Biochemist: The target is a DUF1659 domain-containing protein from Heliorestis: MSVNTTTAMSTLRIVVLGQTLDDGTQKIQNRDFRGLKPVASNEDVYEVAHLLASLMDHPLEEVQRLDVNNLVSA

The starting nanobody, numbered sequentially, is: QVQLVESGGSLVQPGGSLRLSCAASGRTSGLDIMGWFRQAPGKEREFVAAIDLSGGRTNYADSAKGRFTLSRDNTKNTVYLQMNSLKPDDTAVYYCAALKIYNSGGEELLDAYWGQGTQVTVSS

Backbone model:
């Protein structure tokens, strides 16, 4: 049996630190943006993340790209 | 669809000023954010400035603060980058970008658009 893959979609995830709680810990907040074209370069995705983050109230901690692949039998 | 057209790139002497424009077509679509990036020869593209189109809030890269001003024209969906006190290090292709953010099915979706770039050269 052989299995092929196709890329279904990509998601931009922006990881930010939220409010500091009473016990001194900080919430981690993820903000996901779906609909990235699978062919978008990592550089383009990172630049989009910078545009989004530049106008957020919380410091940007991390930029992630999540790809979903379909697995199909050949 | 949104098309972005940059203009205003030119050759200027150090210390000079230049105003870049980015005009969006199809503005009935509700753009949320517009901004500028630049890419110097042999370097990676870097963030310059962004504006929230609904509230007018701006943010600038450290290299641009105090010298560049980003503004908008609400009636024509155009943003302007006023660049003052230009230095040779500002030589680059400047790219406009625009984002739409919307919800569908409980998820936030993002459309991104890029212009073709306009060349700025600061030469002594």
């Amino acid at each position: 049996m052989s299995v092929n893959t196709t890329t279904a979609m990509s998601t931009l995830r922006i990881v930010v630190l939220g409010q500091t709680l009473d016990d001194g810990t900080q919430k981690i907040q993820n903000r996901d943006f779906r609909g990235l074209k699978p062919v978008a370069s990592n550089e383009d995705v990172y630049e989009v993340a910078h545009l989004l983050a530049s106008l957020m109230d919380h410091p940007l901690e991390e930029v992630q790209r999540l790809d979903v692949n379909n697995l199909v039998s050949a | 669809q949104v098309q972005l057209v940059e203009s205003g790139g030119s050759l200027v002497q150090p210390g000079g000023s230049l105003r870049l424009s980015c005009a969006a077509s199809g503005r009935t679509s509700g753009l949320d954010i517009m901004g500028w990036f630049r890419q110097a020869p042999g370097k990676e593209r870097e963030f310059v400035a962004a504006i929230d189109l609904s509230g007018g809030r701006t943010n600038y890269a450290d290299s641009a603060k105090g010298r560049f001003t980003l503004s908008r024209d609400n009636t024509k969906n155009t943003v302007y980058l006023q660049m003052n006190s230009l230095k040779p290090d500002d030589t680059a292709v400047y790219y406009c970008a625009a984002l739409k953010i919307y919800n569908s099915g409980g998820e936030e979706l993002l459309d991104a658009y890029w212009g073709q770039g306009t060349q700025v050269t600061v030469s002594s």

Structural biologist: All structures and effects on binding here are computed, not measured.

Biochemist: The first candidate carries L31I, D52E and L109A. What happens?

Structural biologist: Binder L31 has no consistent contact, D52 grazes target L55, and L109 rests on target R34. Predicted affinity is about the same. The replacements keep that pattern, suggesting that the R34 contact does not need leucine's bulk.

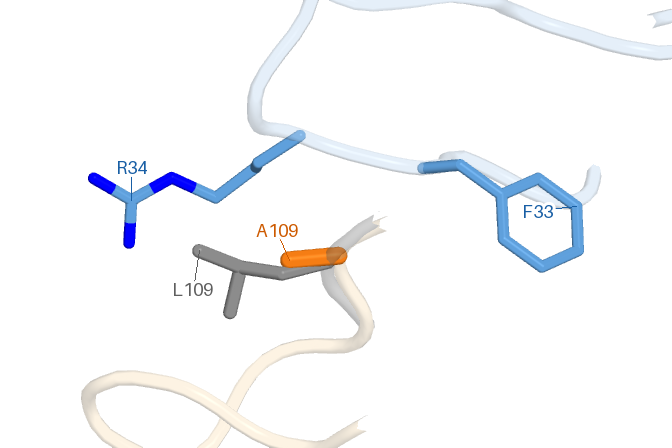
L109A beside target F33 and R34, with the old side chain gray, the new one orange and target residues blue. The close-ups each come from a single predicted structure, whose polar contacts are dashed; the description keeps to bonds found in a majority of the models.

Biochemist: What about G35S with I101T?

Structural biologist: Binder G35 brushes target L51, while I101 in CDR3 sits against target F33 and L52. The candidate ranks lower, with no reliable placement on the target. Added polarity beside hydrophobic residues may be responsible.

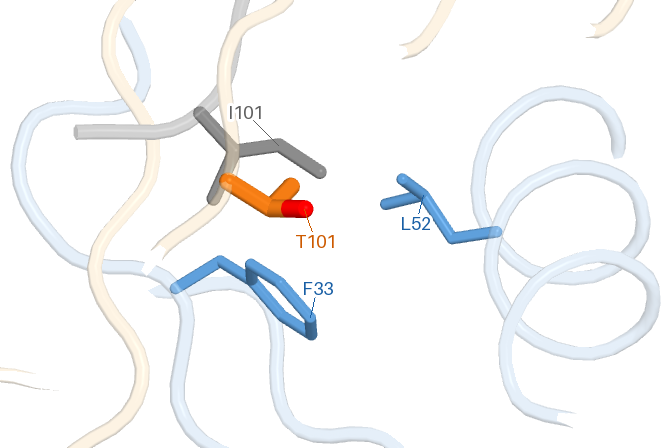
I101T with target F33 and L52.

Biochemist: And I33F with D52I?

Structural biologist: I33 in CDR1 meets L52 and L55 on the target's helix, and binder D52 skims L55. The pair is predicted to impair binding. The new arrangement is uncertain, though phenylalanine might crowd the helix.

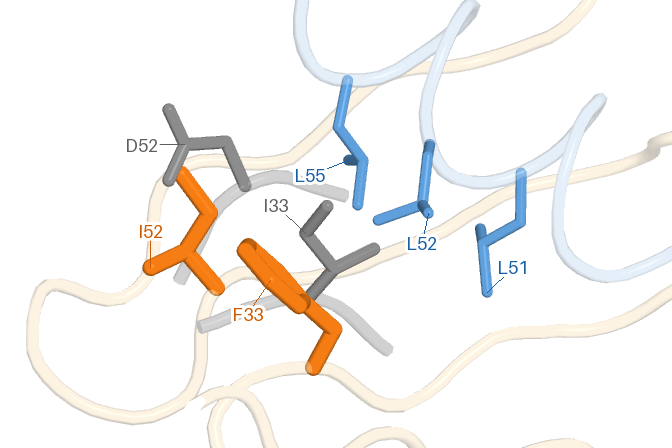
I33F and D52I near target L51, L52 and L55.

Biochemist: How do E107W, E108N and L110S fare?

Structural biologist: Binder E107 touches target R34. E108 forms a salt bridge with target R31 and contacts F33, while L110 covers target F33, V48 and L52. Both also hydrogen-bond to R34, backbone to backbone. The modelled interaction gets weaker. No dependable pose emerges, perhaps because a charge pair and hydrophobic packing are removed together.

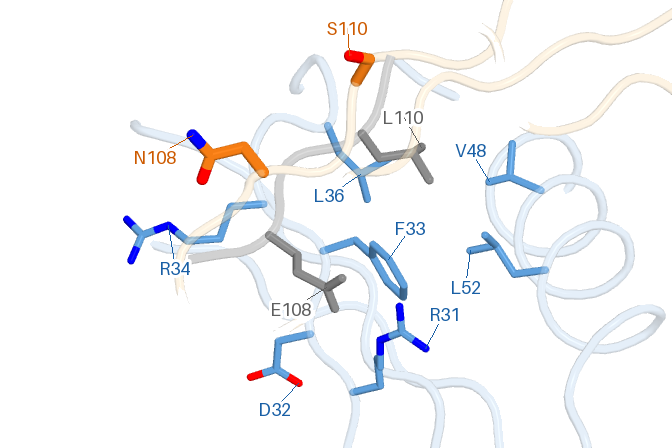
E108N and L110S overlaid on the earlier pose, near target R31, F33, R34 and V48.

Biochemist: What do L99K and E108L do?

Structural biologist: Binder L99 nestles among target V48, L51 and L52, and E108 pairs with target R31. This is expected to be a weaker binder. Its contacts are uncertain, but burying lysine and losing the salt bridge could each be costly.

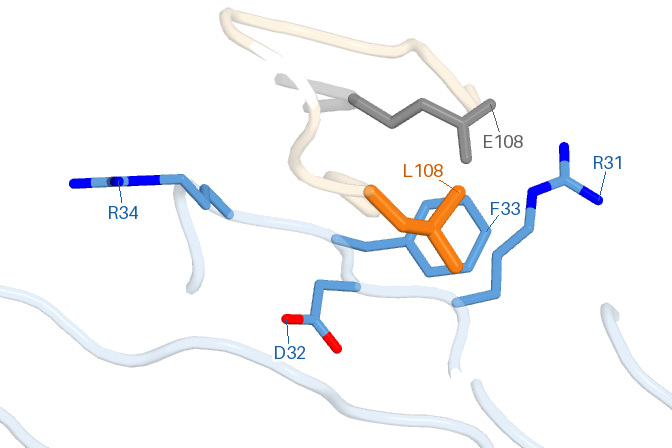
E108L overlaid on the earlier pose, beside target R31, F33 and R34.

Biochemist: And L99F, L109F and L110F?

Structural biologist: These leucines contact the target's helix, its R34, and both helix and strand, respectively. Predicted affinity is lower. The binder has no clear placement, possibly because the rings need too much room.

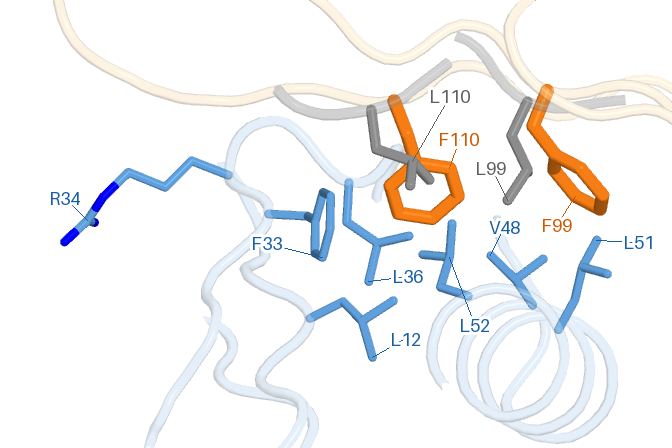
L99F and L110F among target F33, V48, L51 and L52.

Biochemist: What comes of I51M, R57M and E107Y?

Structural biologist: Binder I51 grazes target L55. R57 lies against L55, hydrogen-bonds to its backbone and pairs with target D57, while E107 touches target R34. The ranking hardly moves. M57 and Y107 retain the packing, so arginine's polar contacts appear dispensable.

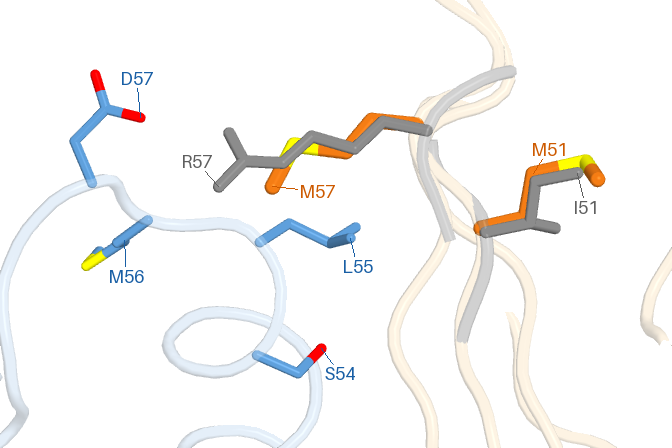
R57M and I51M near target L55 and D57.

Biochemist: How about I51L, E108D and L110V?

Structural biologist: Binder I51 is peripheral, E108 pairs with target R31, and L110 spans target F33, V48 and L52. Predicted affinity is essentially unchanged, so the starting design remains the current lead. Binder L51 makes no stable contact, and V110 keeps only target V48. D108 preserves the salt bridge and backbone bond, suggesting that a shorter acid suffices.

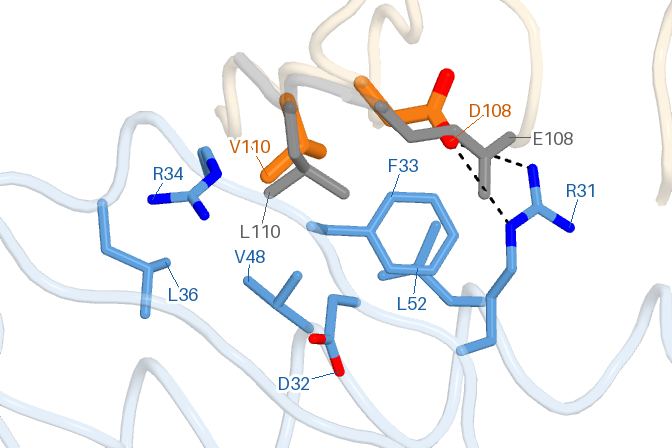
L110V and E108D with target R31, F33, R34 and V48.

Biochemist: What happens with N59G and L109H?

Structural biologist: N59 in CDR2 touches target S54 and hydrogen-bonds to its backbone, and L109 rests on target R34. The candidate ranks higher and becomes the current lead. H109 keeps the R34 contact, while G59 only brushes target S54 and L55. Binder I33 and A50 gain packing against target L51, though I101 loses target L52. Glycine may let the helix settle differently, but neither substitution is tested alone.

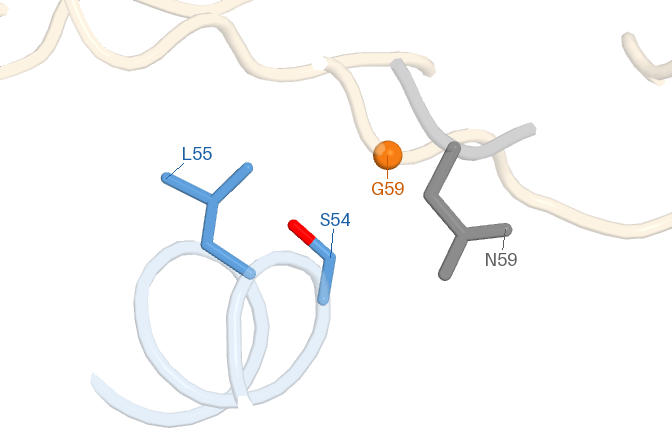
N59G beside target S54 and L55.

Biochemist: From there, what about R57N, E107R and A112F?

Structural biologist: Binder R57 bonds to target L55 and D57, E107 forms a salt bridge with target R34, and A112 scarcely reaches target V48. The modelled interaction gets much stronger, making this the current lead. F112 lies against target D44, V45 and V48, and framework W114 gains a hydrogen bond to D44. N57 only grazes target L55, R107 puts a like charge near target R34, and L110 loses target V48. The ring's added packing plausibly outweighs these costs, although its contribution is not isolated.

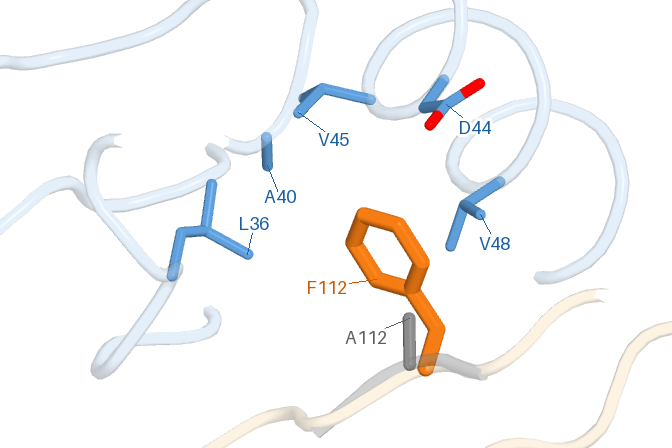
A112F among target L36, D44, V45 and V48.

Biochemist: And A50I, H109Y and L110I?

Structural biologist: Binder A50 contacts target L51 and L55, H109 meets target R34, and L110 touches target F33 while bonding to R34's backbone. Predicted affinity is far lower. Those contacts persist, while binder F47 loses target L51 and F112 gains target A40. Crowding at position 50 is conceivable, but the contacts do not explain so large a drop.

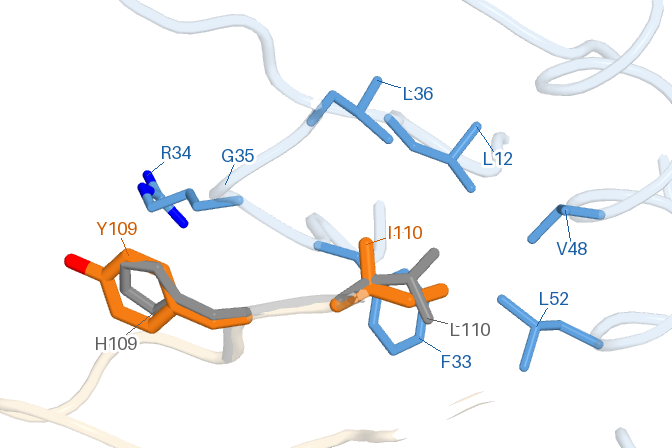
L110I and H109Y near target F33, R34 and L36.

Biochemist: What do E108Q and F112M bring?

Structural biologist: Binder E108 pairs with target R31, and F112 covers target D44, V45 and V48. The substitutions are predicted to impair binding. Q108 keeps its backbone bond but loses the salt bridge, and M112 retains only V48. Either loss could matter.

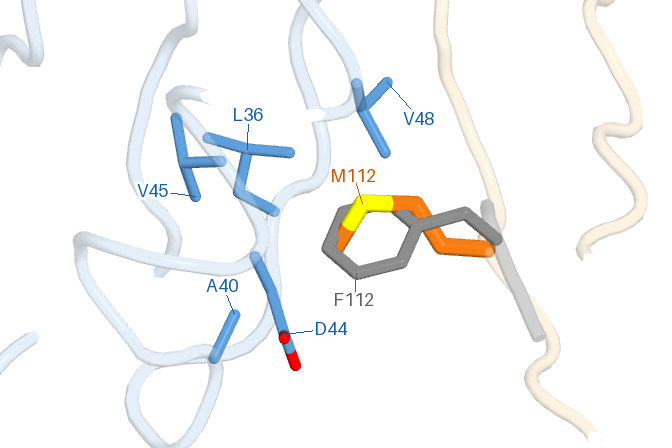
F112M with target D44, V45 and V48.

Biochemist: How do A50G, L99S and E108R fare?

Structural biologist: Binder A50 and L99 lie on the hydrophobic face of the target's helix, and E108 pairs with target R31. This candidate ranks far lower. G50 and S99 hardly reach the helix, while R108 trades the salt bridge for a hydrogen bond to target D32's backbone. Lost packing and reversed charge probably both contribute.

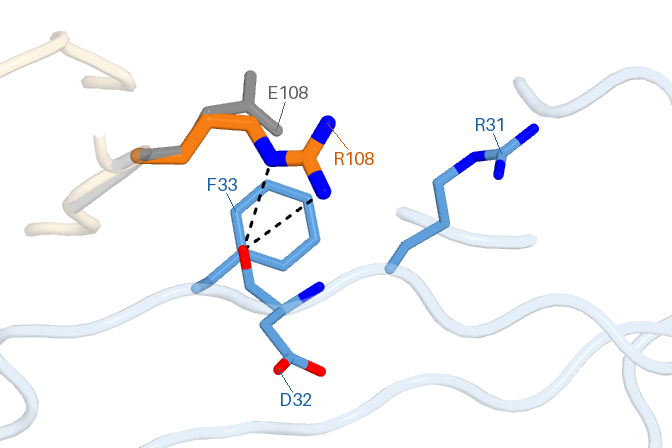
E108R beside target R31, D32 and F33.

Biochemist: What about G59E, L99M and L110D?

Structural biologist: Binder G59 skims target S54 and L55, L99 contacts target V48, L51 and L52, and L110 meets target F33. This is expected to be a much weaker binder. Its placement is unreliable, but aspartate in a hydrophobic site is one plausible cause.

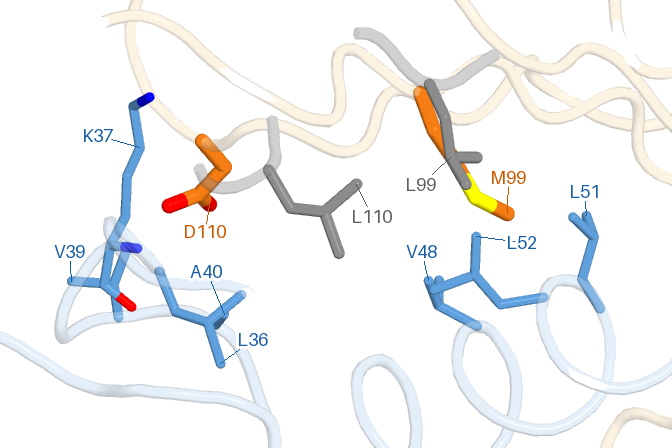
L110D and L99M overlaid on the earlier pose, near target L36, V48, L51 and L52.

Biochemist: And G30S, D32T and L110I?

Structural biologist: Binder G30 and D32 make no consistent contact, while L110 touches target F33 and bonds to R34's backbone. Predicted affinity is higher, and this becomes the current lead. S30 and T32 stay off the interface. I110 contacts target F33 and L36, it and E108 form backbone bonds with target G35, and R107 and H109 also rest against that glycine. Closer pairing with the target's loop may explain the gain. However, L110I also appears in a candidate that ranks far lower, so the accompanying substitutions seem to matter.

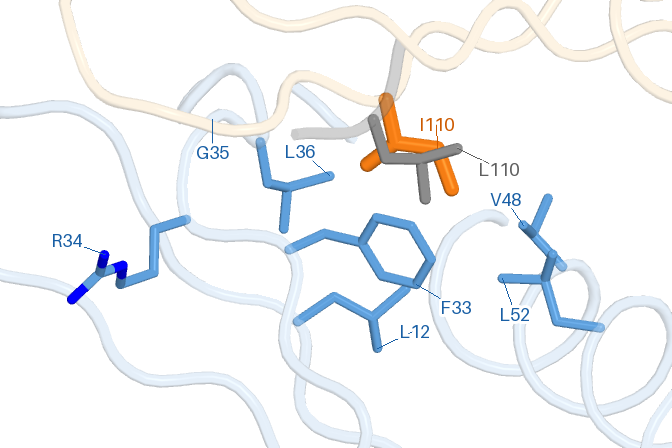
L110I with target F33, R34, G35 and L36.

Biochemist: What happens with G59N, R107S and F112D?

Structural biologist: Binder G59 brushes target S54 and L55, R107 contacts target M9, R34 and G35, and F112 covers target L36, D44, V45 and V48. The modelled interaction gets much weaker. N59 regains its bond to S54, but S107 keeps only R34, and both backbone bonds to target G35 disappear. D112 touches V48 and makes a backbone hydrogen bond to target K37. Replacing a ring with an acid near target D44 is a likely contributor.

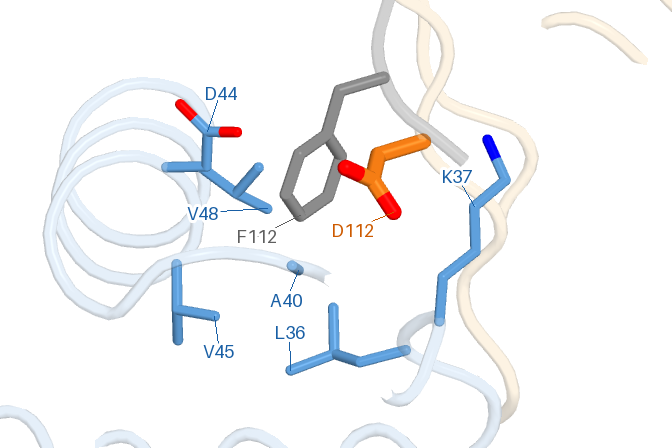
F112D among target L36, K37, D44 and V48.

Biochemist: Which design is best overall?

Structural biologist: The one carrying G30S, D32T, R57N, N59G, E107R, L109H, L110I and A112F. It ranks far higher than the start, and its interface is confidently predicted: QVQLVESGGSLVQPGGSLRLSCAASGRTSSLTIMGWFRQAPGKEREFVAAIDLSGGNTGYADSAKGRFTLSRDNTKNTVYLQMNSLKPDDTAVYYCAALKIYNSGGREHIDFYWGQGTQVTVSS

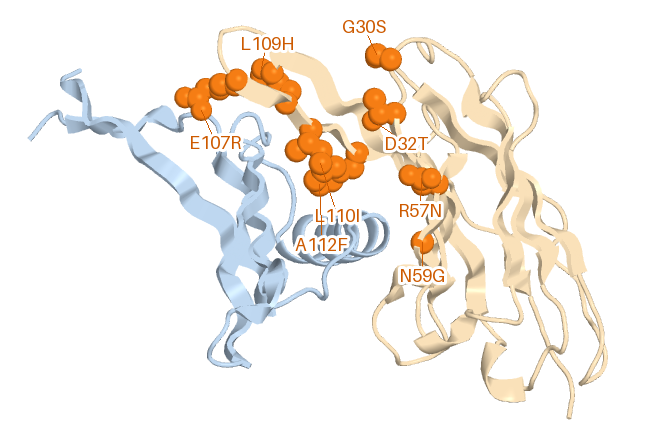
The final complex, with the target pale blue, the binder pale orange and side chains that differ from the start as orange spheres.

Biochemist: What does this target want from a binder?

Structural biologist: The predictions favor hydrophobic coverage of its helix by binder I33, F37, F47, A50 and L99, extended toward target V45 and V48 by an aromatic ring at 112. Framework R45 and W114 add polar contacts to the helix's acidic residues.

Along the target's strand and loop, they favor backbone pairing with CDR3, an acid at 108 facing target R31, and aliphatic side chains at 101 and 110 against target F33. Binder D111 pairs with target K37. Glycine seems preferred at binder position 59, while 57, 107 and 109 accept more variety.

Because the substitutions come in groups, these preferences are inferences. Still, the predictions argue against polar or charged side chains at 99, 101, 110 and 112, against extra bulk at 33, 50 and 99, and against losing the negative charge at 108.